Mutations in a minibinder designed against a bacterial ribonuclease HI family protein

The target was a bacterial protein of the ribonuclease HI family.

Target sequence: MITAYFDGGARSNPGPAGYGVYIVDDLGNVLAELHGSLGIATNNVAEYSGLIAALQWAIDHDVTALTVKGDSLLIIEQMRGNYKVKNEGLKPLHMKARLLVMQIGNVAFQHVPREQNKDADRLSNVGMDDNP

Starting binder sequence: SRRARAKYERILKMIEEFMEKYPELVTERVREFARRFKALGPDDQAQQDFLQREALSLDKDTPEGKALLELIGDIMQEIDKQ

In silico complex, binder last:
Amino acid sequence: MITAYFDGGARSNPGPAGYGVYIVDDLGNVLAELHGSLGIATNNVAEYSGLIAALQWAIDHDVTALTVKGDSLLIIEQMRGNYKVKNEGLKPLHMKARLLVMQIGNVAFQHVPREQNKDADRLSNVGMDDNP
Amino acid sequence: SRRARAKYERILKMIEEFMEKYPELVTERVREFARRFKALGPDDQAQQDFLQREALSLDKDTPEGKALLELIGDIMQEIDKQ
Repeated sequence: MITAYFDGGARSNPGPAGYGVYIVDDLGNVLAELHGSLGIATNNVAEYSGLIAALQWAIDHDVTALTVKGDSLLIIEQMRGNYKVKNEGLKPLHMKARLLVMQIGNVAFQHVPREQNKDADRLSNVGMDDNP
Repeated sequence: SRRARAKYERILKMIEEFMEKYPELVTERVREFARRFKALGPDDQAQQDFLQREALSLDKDTPEGKALLELIGDIMQEIDKQ
């Protein structure tokens, strides 16, 4: 079983933003550590960007079953279908994430407390700090 | 900042409008939510942390819980607006 942890953030909202992704298997091997800078963006745009990076990694590595974990209750519940996406800036990101999920096939979403998302959080801070 | 203050004021109005629109759902639990949110001020991170904790504690199988969860989702998206 492969588990991807994602996070994103901005130094202010909006502000210099970045994302982080931490991917492991059920033996504890670290399969990937991803990060990126986003320029000026909001916290939720950064969170979705991390989610999308995790899903794209799975597609690029022919992963067909993935558990995705994050500490953003909003993003997790929007992807699970429990919260509507009303924010116009989030709608295109949500649609892209949904299409990637369909391409993978078997994706489960789970909210985790911030204390259980430290590696993705660390990587998101690298992404925020890499902004020009 | 003025932007953070403006968002905070808009969110306070969203909460007030919710309480006016659904007076039958304005229990002590809902009033406490509103009071505690107001006490946070225009601090996006504190607001987000509070909203996530509240959402996780609510019972989505009650009318009060379902309605407050929907409001919380709307506020979380409003925090991202300009």

Nothing here was measured: the structures were predicted, and every statement about binding was inferred from them.

The first mutant, Q48R, lowered predicted binding relative to the starting design, which remained the reference. Q48, in the binder's third helix, had only grazed target N44. With arginine there, the complex could not be modelled with confidence. A longer, positively charged side chain may have been hard to accommodate, although so faint an original contact did little to explain the loss.

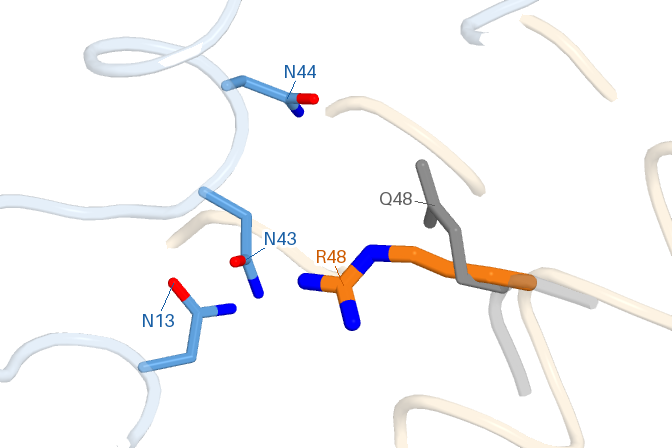
Close-up of Q48R near target N13, N43 and N44, with the old side chain in gray, the new one in orange and target residues in blue. Throughout, dashed lines are the polar contacts of just the one model drawn; some don't hold up in repeat predictions, and the text doesn't count them.

For G73P, predicted affinity was higher than that of the reference. G73, in the binder's fourth helix, had lain just within reach of target L74 and Y83, whereas proline packed against Y83. Elsewhere, binder Q82 gained packing on target P14, and binder Q77 lost its packing on target V85. Proline often disrupts helices, but here its compact ring probably suited the neighbouring aromatic side chain, and it may also have restrained a backbone that glycine left flexible. This mutant became the reference.

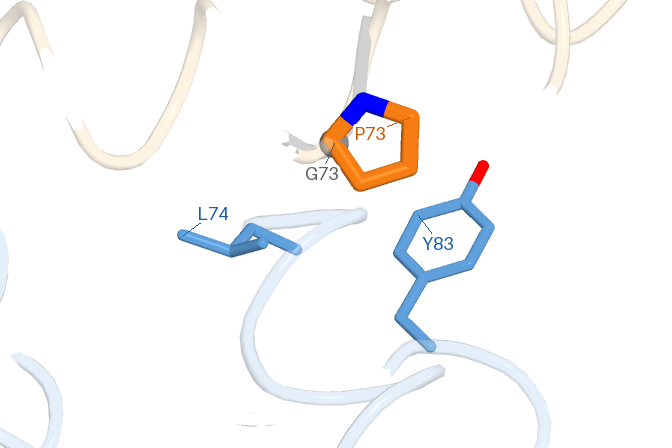
Close-up of G73P with target L74 and Y83.

When M76L was modelled, it came out behind the reference and was dropped. Methionine at this position in the fourth helix packed against target L74, and so did leucine. Since the contact survived, the difference may have been one of shape, with the flexible, unbranched methionine fitting more closely than a branched side chain of similar hydrophobicity.

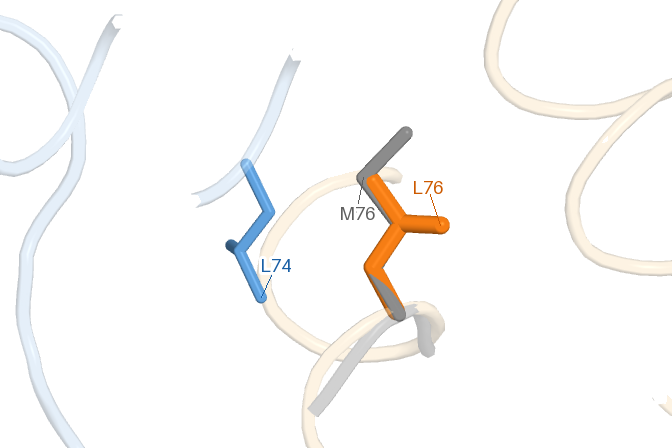
Close-up of M76L with target L74.

With D80L, the binder was predicted to grip the target far less well. D80, late in the fourth helix, had packed against target T42 and N44 and hydrogen-bonded to both, including the backbone of N44. The mutant gave no reliable binding pose. Leucine is close to aspartate in shape but its side chain cannot form hydrogen bonds, so it probably left these polar target groups without a partner.

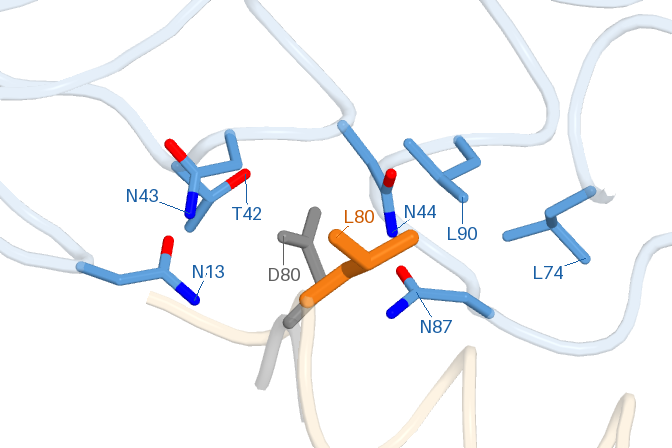
Close-up of D80L, with the mutant laid onto the earlier design's pose, near target residues including N13, T42, N43 and N44.

At the same position, D80G also lowered predicted binding sharply, and again the binder could not be placed with confidence. Glycine removed the carboxylate that had engaged target T42 and N44 without adding any bulk, and it may have loosened the helix too. Together, the two mutants suggested that the site needed the polar contacts of aspartate, and D80 was retained.

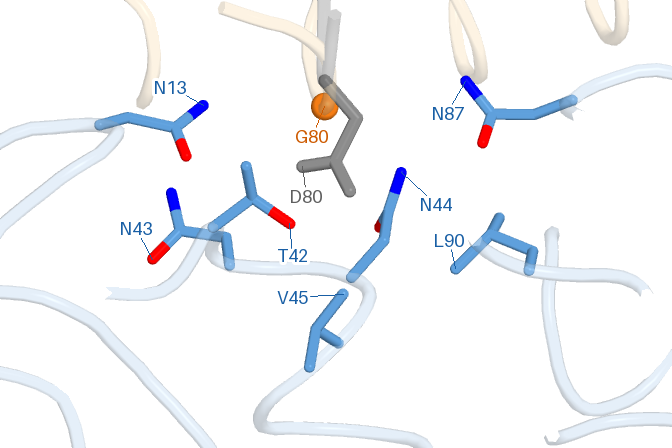
Close-up of D80G near target residues including N13, T42, N43 and N44.

The computed affinity of M76Q was far lower than that of the reference. Methionine had rested against target L74, but with glutamine no dependable arrangement of the two proteins emerged. Glutamine has a similar reach and ends in a polar amide, a poor partner for leucine. Along with the milder loss from M76L, this implied that nonpolar character mattered most here and that shape refined the fit.

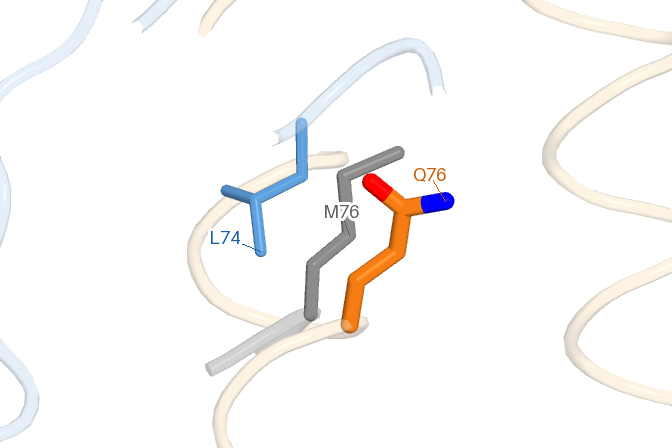
Close-up of M76Q with target L74.

In the prediction for L56D, the mutant fell far behind the reference. L56, in the binder's third helix, had packed on target L73, and its replacement left the binding pose uncertain. Aspartate probably both removed a hydrophobic contact and placed a charge where it would be poorly solvated. Leucine was kept.

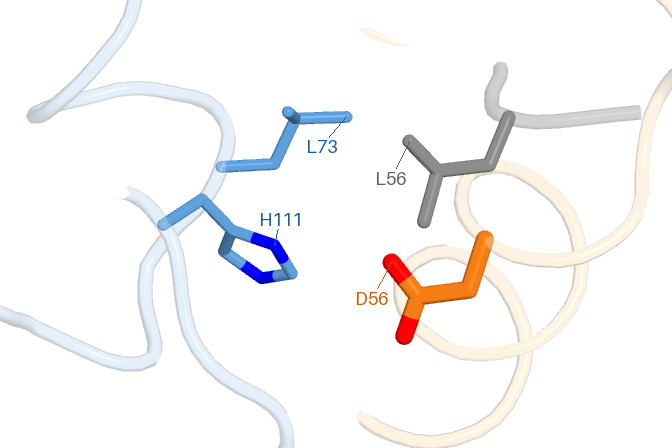
Close-up of L56D with target L73 and H111.

With R3K, the modelled grip on the target was about the same. R3, in the binder's first helix, had only brushed target P14, and lysine made no consistent contact with the target. The exchange preserved the positive charge and gave up very little, which probably accounted for its neutrality. It was not carried forward.

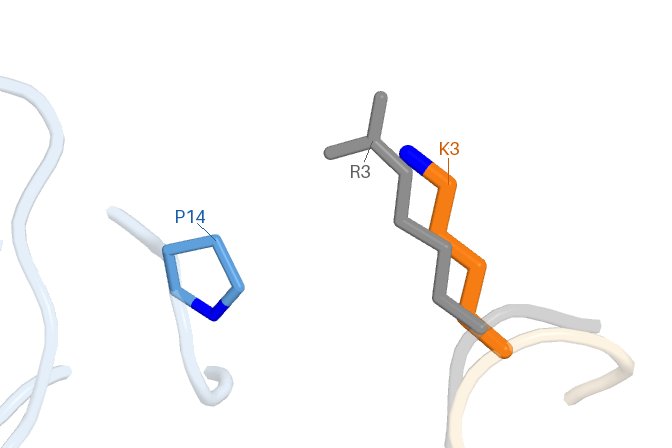
Close-up of R3K with target P14.

Next, L69Y raised predicted binding. L69, in the fourth helix, had made no persistent contact with the target. Tyrosine packed against target Y83 and hydrogen-bonded to the backbone of target N82. Its longer side chain, an aromatic ring tipped with a hydroxyl, appeared well suited to a loop offering both a nonpolar surface and free backbone groups. The mutant, which also carried G73P, became the reference.

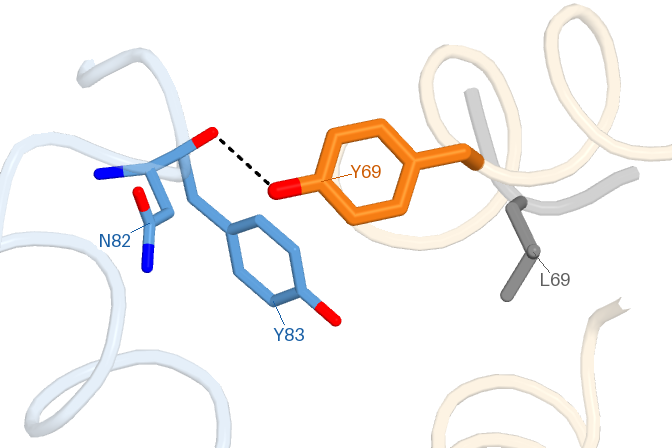
Close-up of L69Y with target N82 and Y83.

For D44N+E70L, predicted affinity was far below that of the reference, and neither mutation was kept. Binder D44, in the third helix, had hydrogen-bonded to target N13, which the new asparagine scarcely reached. Position 70, in the fourth helix, had no regular target contact as either glutamate or leucine. The lost hydrogen bond was a plausible cause, but both mutations removed a negative charge, and their effects could not be separated.

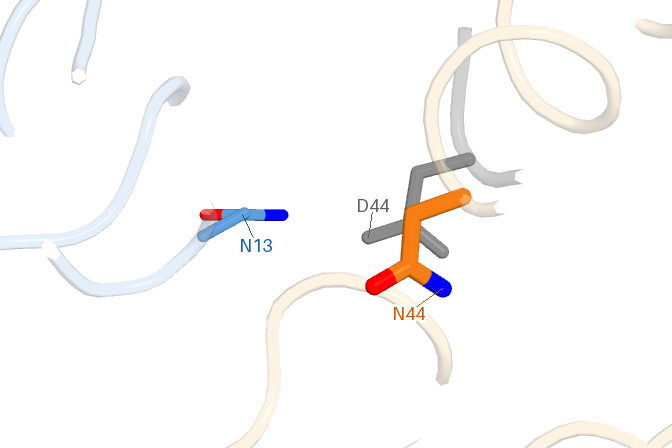
Close-up of D44N, from D44N+E70L, with target N13.

When D44E+K81A was modelled, it came out ahead of the reference. Glutamate at binder position 44 preserved the carboxylate and the hydrogen bond to target N13. Position 81, in the loop after the fourth helix, made only glancing contact with target N87 before and after, and the backbone of binder Q77 lost a hydrogen bond to N87. These contacts did not explain the gain, and neither mutation could be credited alone. Both joined G73P and L69Y in the new reference.

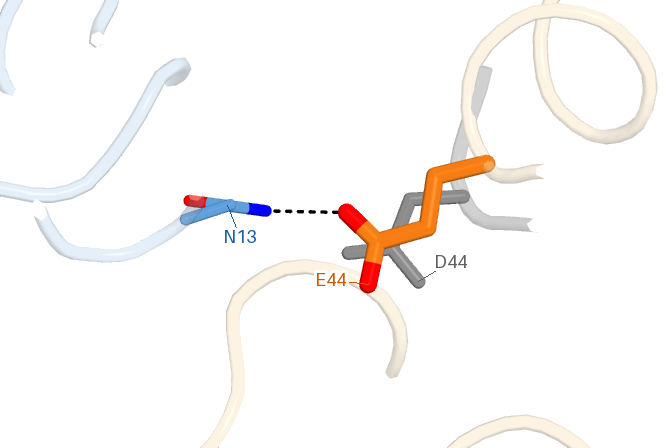
Close-up of D44E, from D44E+K81A, with target N13.

With A55K, the predicted hold on the target was much weaker. A55, in the third helix, had sat in light contact with target L73 and Y83, and the lysine mutant had no well-supported pose. A long, charged side chain probably could not be accommodated beside these largely nonpolar residues. Alanine was retained, its sparse contacts evidently no sign of spare room.

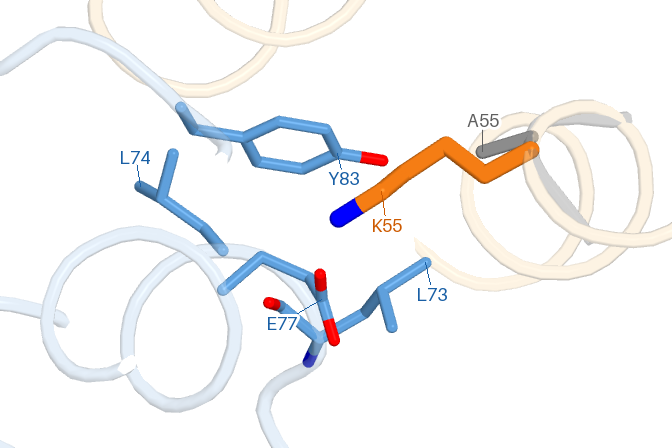
Close-up of A55K, with the mutant laid onto the earlier design's pose, near target L73, L74, E77 and Y83.

The mutation Q77Y lowered predicted binding by a wide margin and was discarded. Binder Q77, in the fourth helix, had packed on target L74, K86 and N87 and hydrogen-bonded to the backbone of K84, K86 and N87. Tyrosine packed on N87 and L90 but made none of these hydrogen bonds. Binder E44 also lost its bond to target N13, and binder D80 its packing on target T42. The glutamine amide, both a donor and an acceptor, seemed to match the target loop in a way that a bulky ring could not.

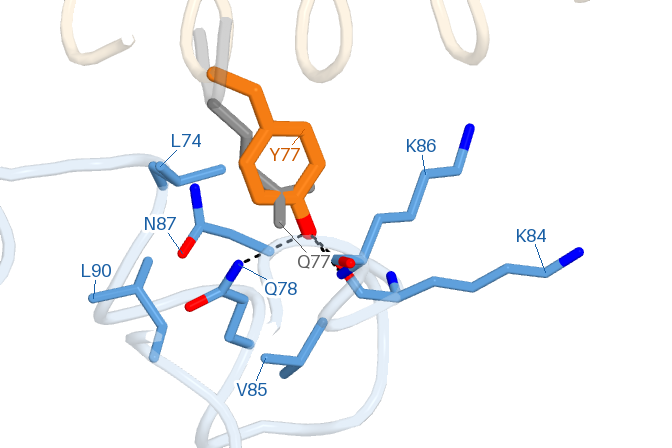
Close-up of Q77Y with target L74, Q78, K84, V85, K86, N87 and L90.

The expected affinity of D49Q+A55G was far lower than that of the reference. Both mutations lay in the third helix. Binder D49 had formed a salt bridge with target R114, whereas the neutral glutamine found no lasting contact. Glycine at position 55 still grazed target Y83 but no longer L73, and binder Y69 lost its hydrogen bond to the backbone of target N82. The missing charge pair, a more flexible helix or both may have been responsible, and neither mutation was kept.

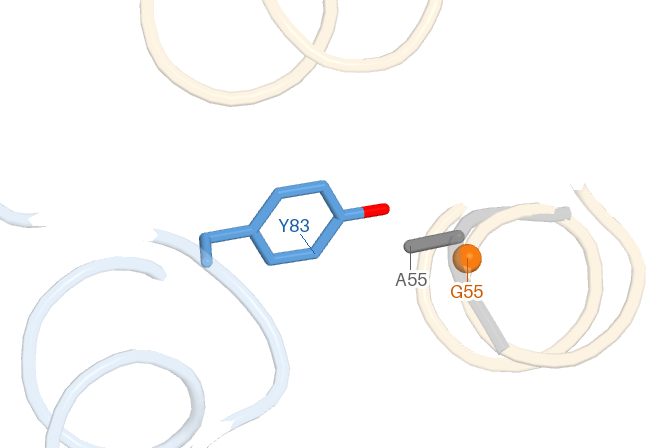
Close-up of A55G, from D49Q+A55G, with the old binder laid onto the new pose, beside target Y83.

On modelling, L56Y finished behind the reference. Like leucine, tyrosine packed on target L73, and it added packing and a hydrogen bond with target H111. However, binder Q52 lost its hydrogen bond to the backbone of target D71, suggesting that the larger ring gained its contacts at a neighbour's expense. The loss was milder than with L56D, consistent with a site that preferred a nonpolar side chain of moderate size. L56 stayed.

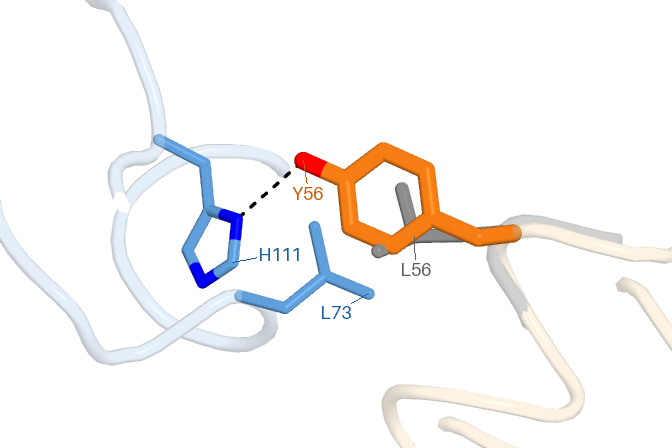
Close-up of L56Y with target L73 and H111.

With Q45E, the binder was expected to hold the target about as well as before. Q45, in the third helix, had been in marginal contact with target R114, and glutamate formed a salt bridge with it. That arginine was already paired with binder D49, so a further acidic partner may have added little once the cost of shedding water was paid. The reference was unchanged.

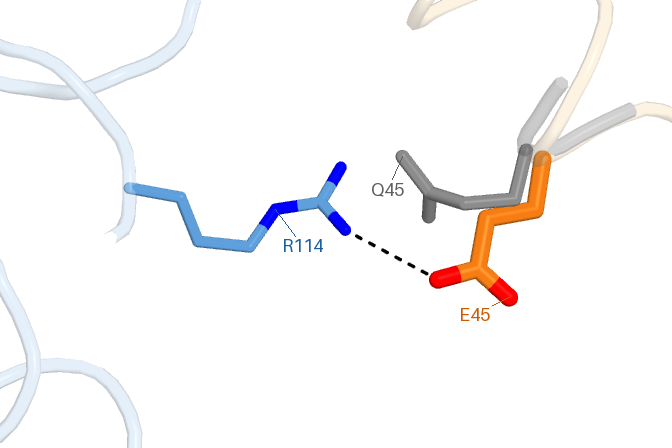
Close-up of Q45E with target R114.

The pair R3H+P73E greatly lowered predicted binding and was not adopted. In the reference, binder R3 now packed on target P14, whereas histidine only skimmed target N13. Glutamate at binder position 73 still packed on target Y83 and added a hydrogen bond to the backbone of target K84. Around it, binder Y69 lost its bond to the backbone of target N82, and binder D74 and Q77 lost their packing on target K86 and N87, respectively. This pattern suggested a disturbed fit along the fourth helix, although R3H may also have contributed.

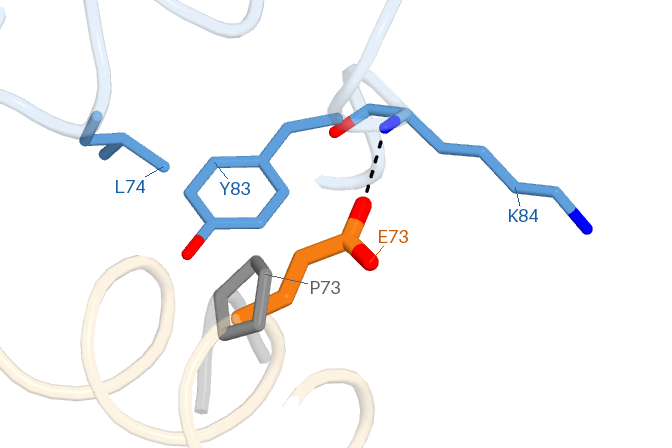
Close-up of P73E, from R3H+P73E, with target L74, Y83 and K84.

For Q52M+P73L, modelled affinity was far lower, and the reference stood. Binder Q52, in the third helix, had packed on target L73 and hydrogen-bonded to the backbone of target D71 and L73; methionine kept only the packing. The leucine replacing binder P73 packed on target L73 and Y83, and its backbone hydrogen-bonded to Y83. Binder L56 moved its packing from target L73 to H111, while binder Y69 exchanged its bond to the target N82 backbone for packing on target L73 and a hydrogen bond to target E77. Binder E44 lost its bond to target N13. The new contacts apparently did not make up for those displaced, though the loss could not be assigned to either mutation.

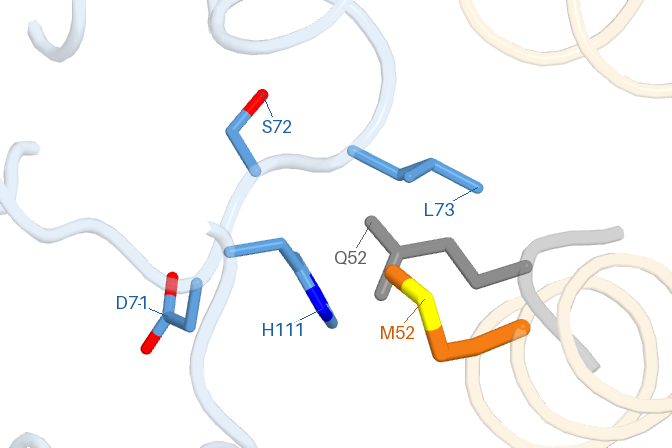
Close-up of Q52M, from Q52M+P73L, with target D71, S72, L73 and H111.

When E44V+P73I was modelled, it trailed the reference by a large margin and yielded no trustworthy pose. Binder E44 had hydrogen-bonded to target N13, which a valine side chain cannot do. Binder P73 had packed on target Y83, where the bulkier, branched isoleucine may have fitted poorly. Either mutation could have caused the loss, and both were discarded.

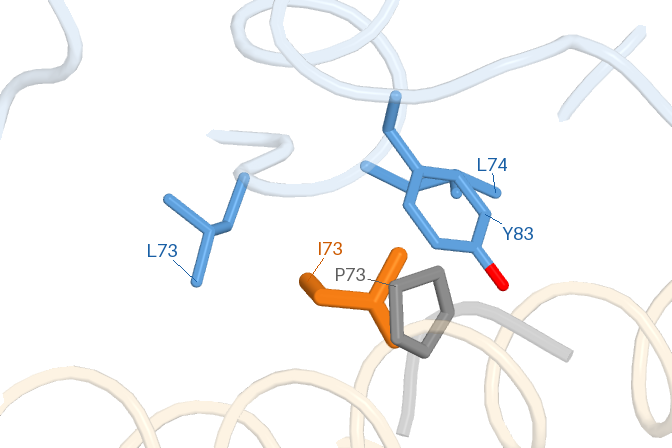
Close-up of P73I, from E44V+P73I, with target L73, L74 and Y83.

The best design overall was therefore D44E+L69Y+G73P+K81A. It was predicted to bind far better than the starting design, and its interface was modelled with confidence.

Final binder sequence: SRRARAKYERILKMIEEFMEKYPELVTERVREFARRFKALGPDEQAQQDFLQREALSLDKDTPEGKALYELIPDIMQEIDAQ

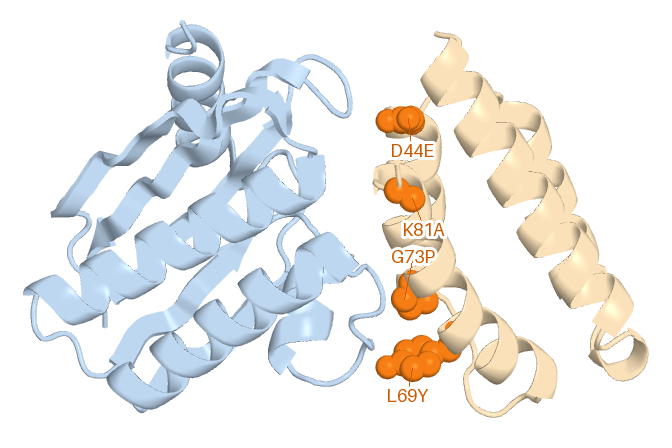
The whole final complex, with the target in pale blue, the binder in pale orange and the side chains that differ from the start as orange spheres.

Taken together, the predictions favored a binder whose third and fourth helices matched the target's polar groups and packed closely on its exposed nonpolar side chains. The clearest polar requirements were binder D80, which in the final design hydrogen-bonded to target N13, T42 and N44, and binder Q77, which engaged the backbone of target K84, K86 and N87. Evidence from paired mutations also favored an acidic residue at binder position 44 for target N13, D49 for target R114 and Q52 for the backbone of target D71 and L73. Binder D74 formed a salt bridge with target K86, and binder K7 a hydrogen bond to the backbone of target N13, but neither was varied.

For packing, the predictions favored binder M76 against target L74, binder L56 against target L73, and binder Y69 and P73 against target Y83, with a small alanine alongside at position 55. They disfavored polar or charged replacements at positions 55, 56 and 76, arginine at 48, and loss of the hydrogen-bonding side chains at 77 and 80. Every replacement of P73 also fared badly, though always in company with another mutation. New contacts improved predicted binding where they extended the packing around target Y83, but did not when they duplicated a charge pair or displaced established hydrogen bonds.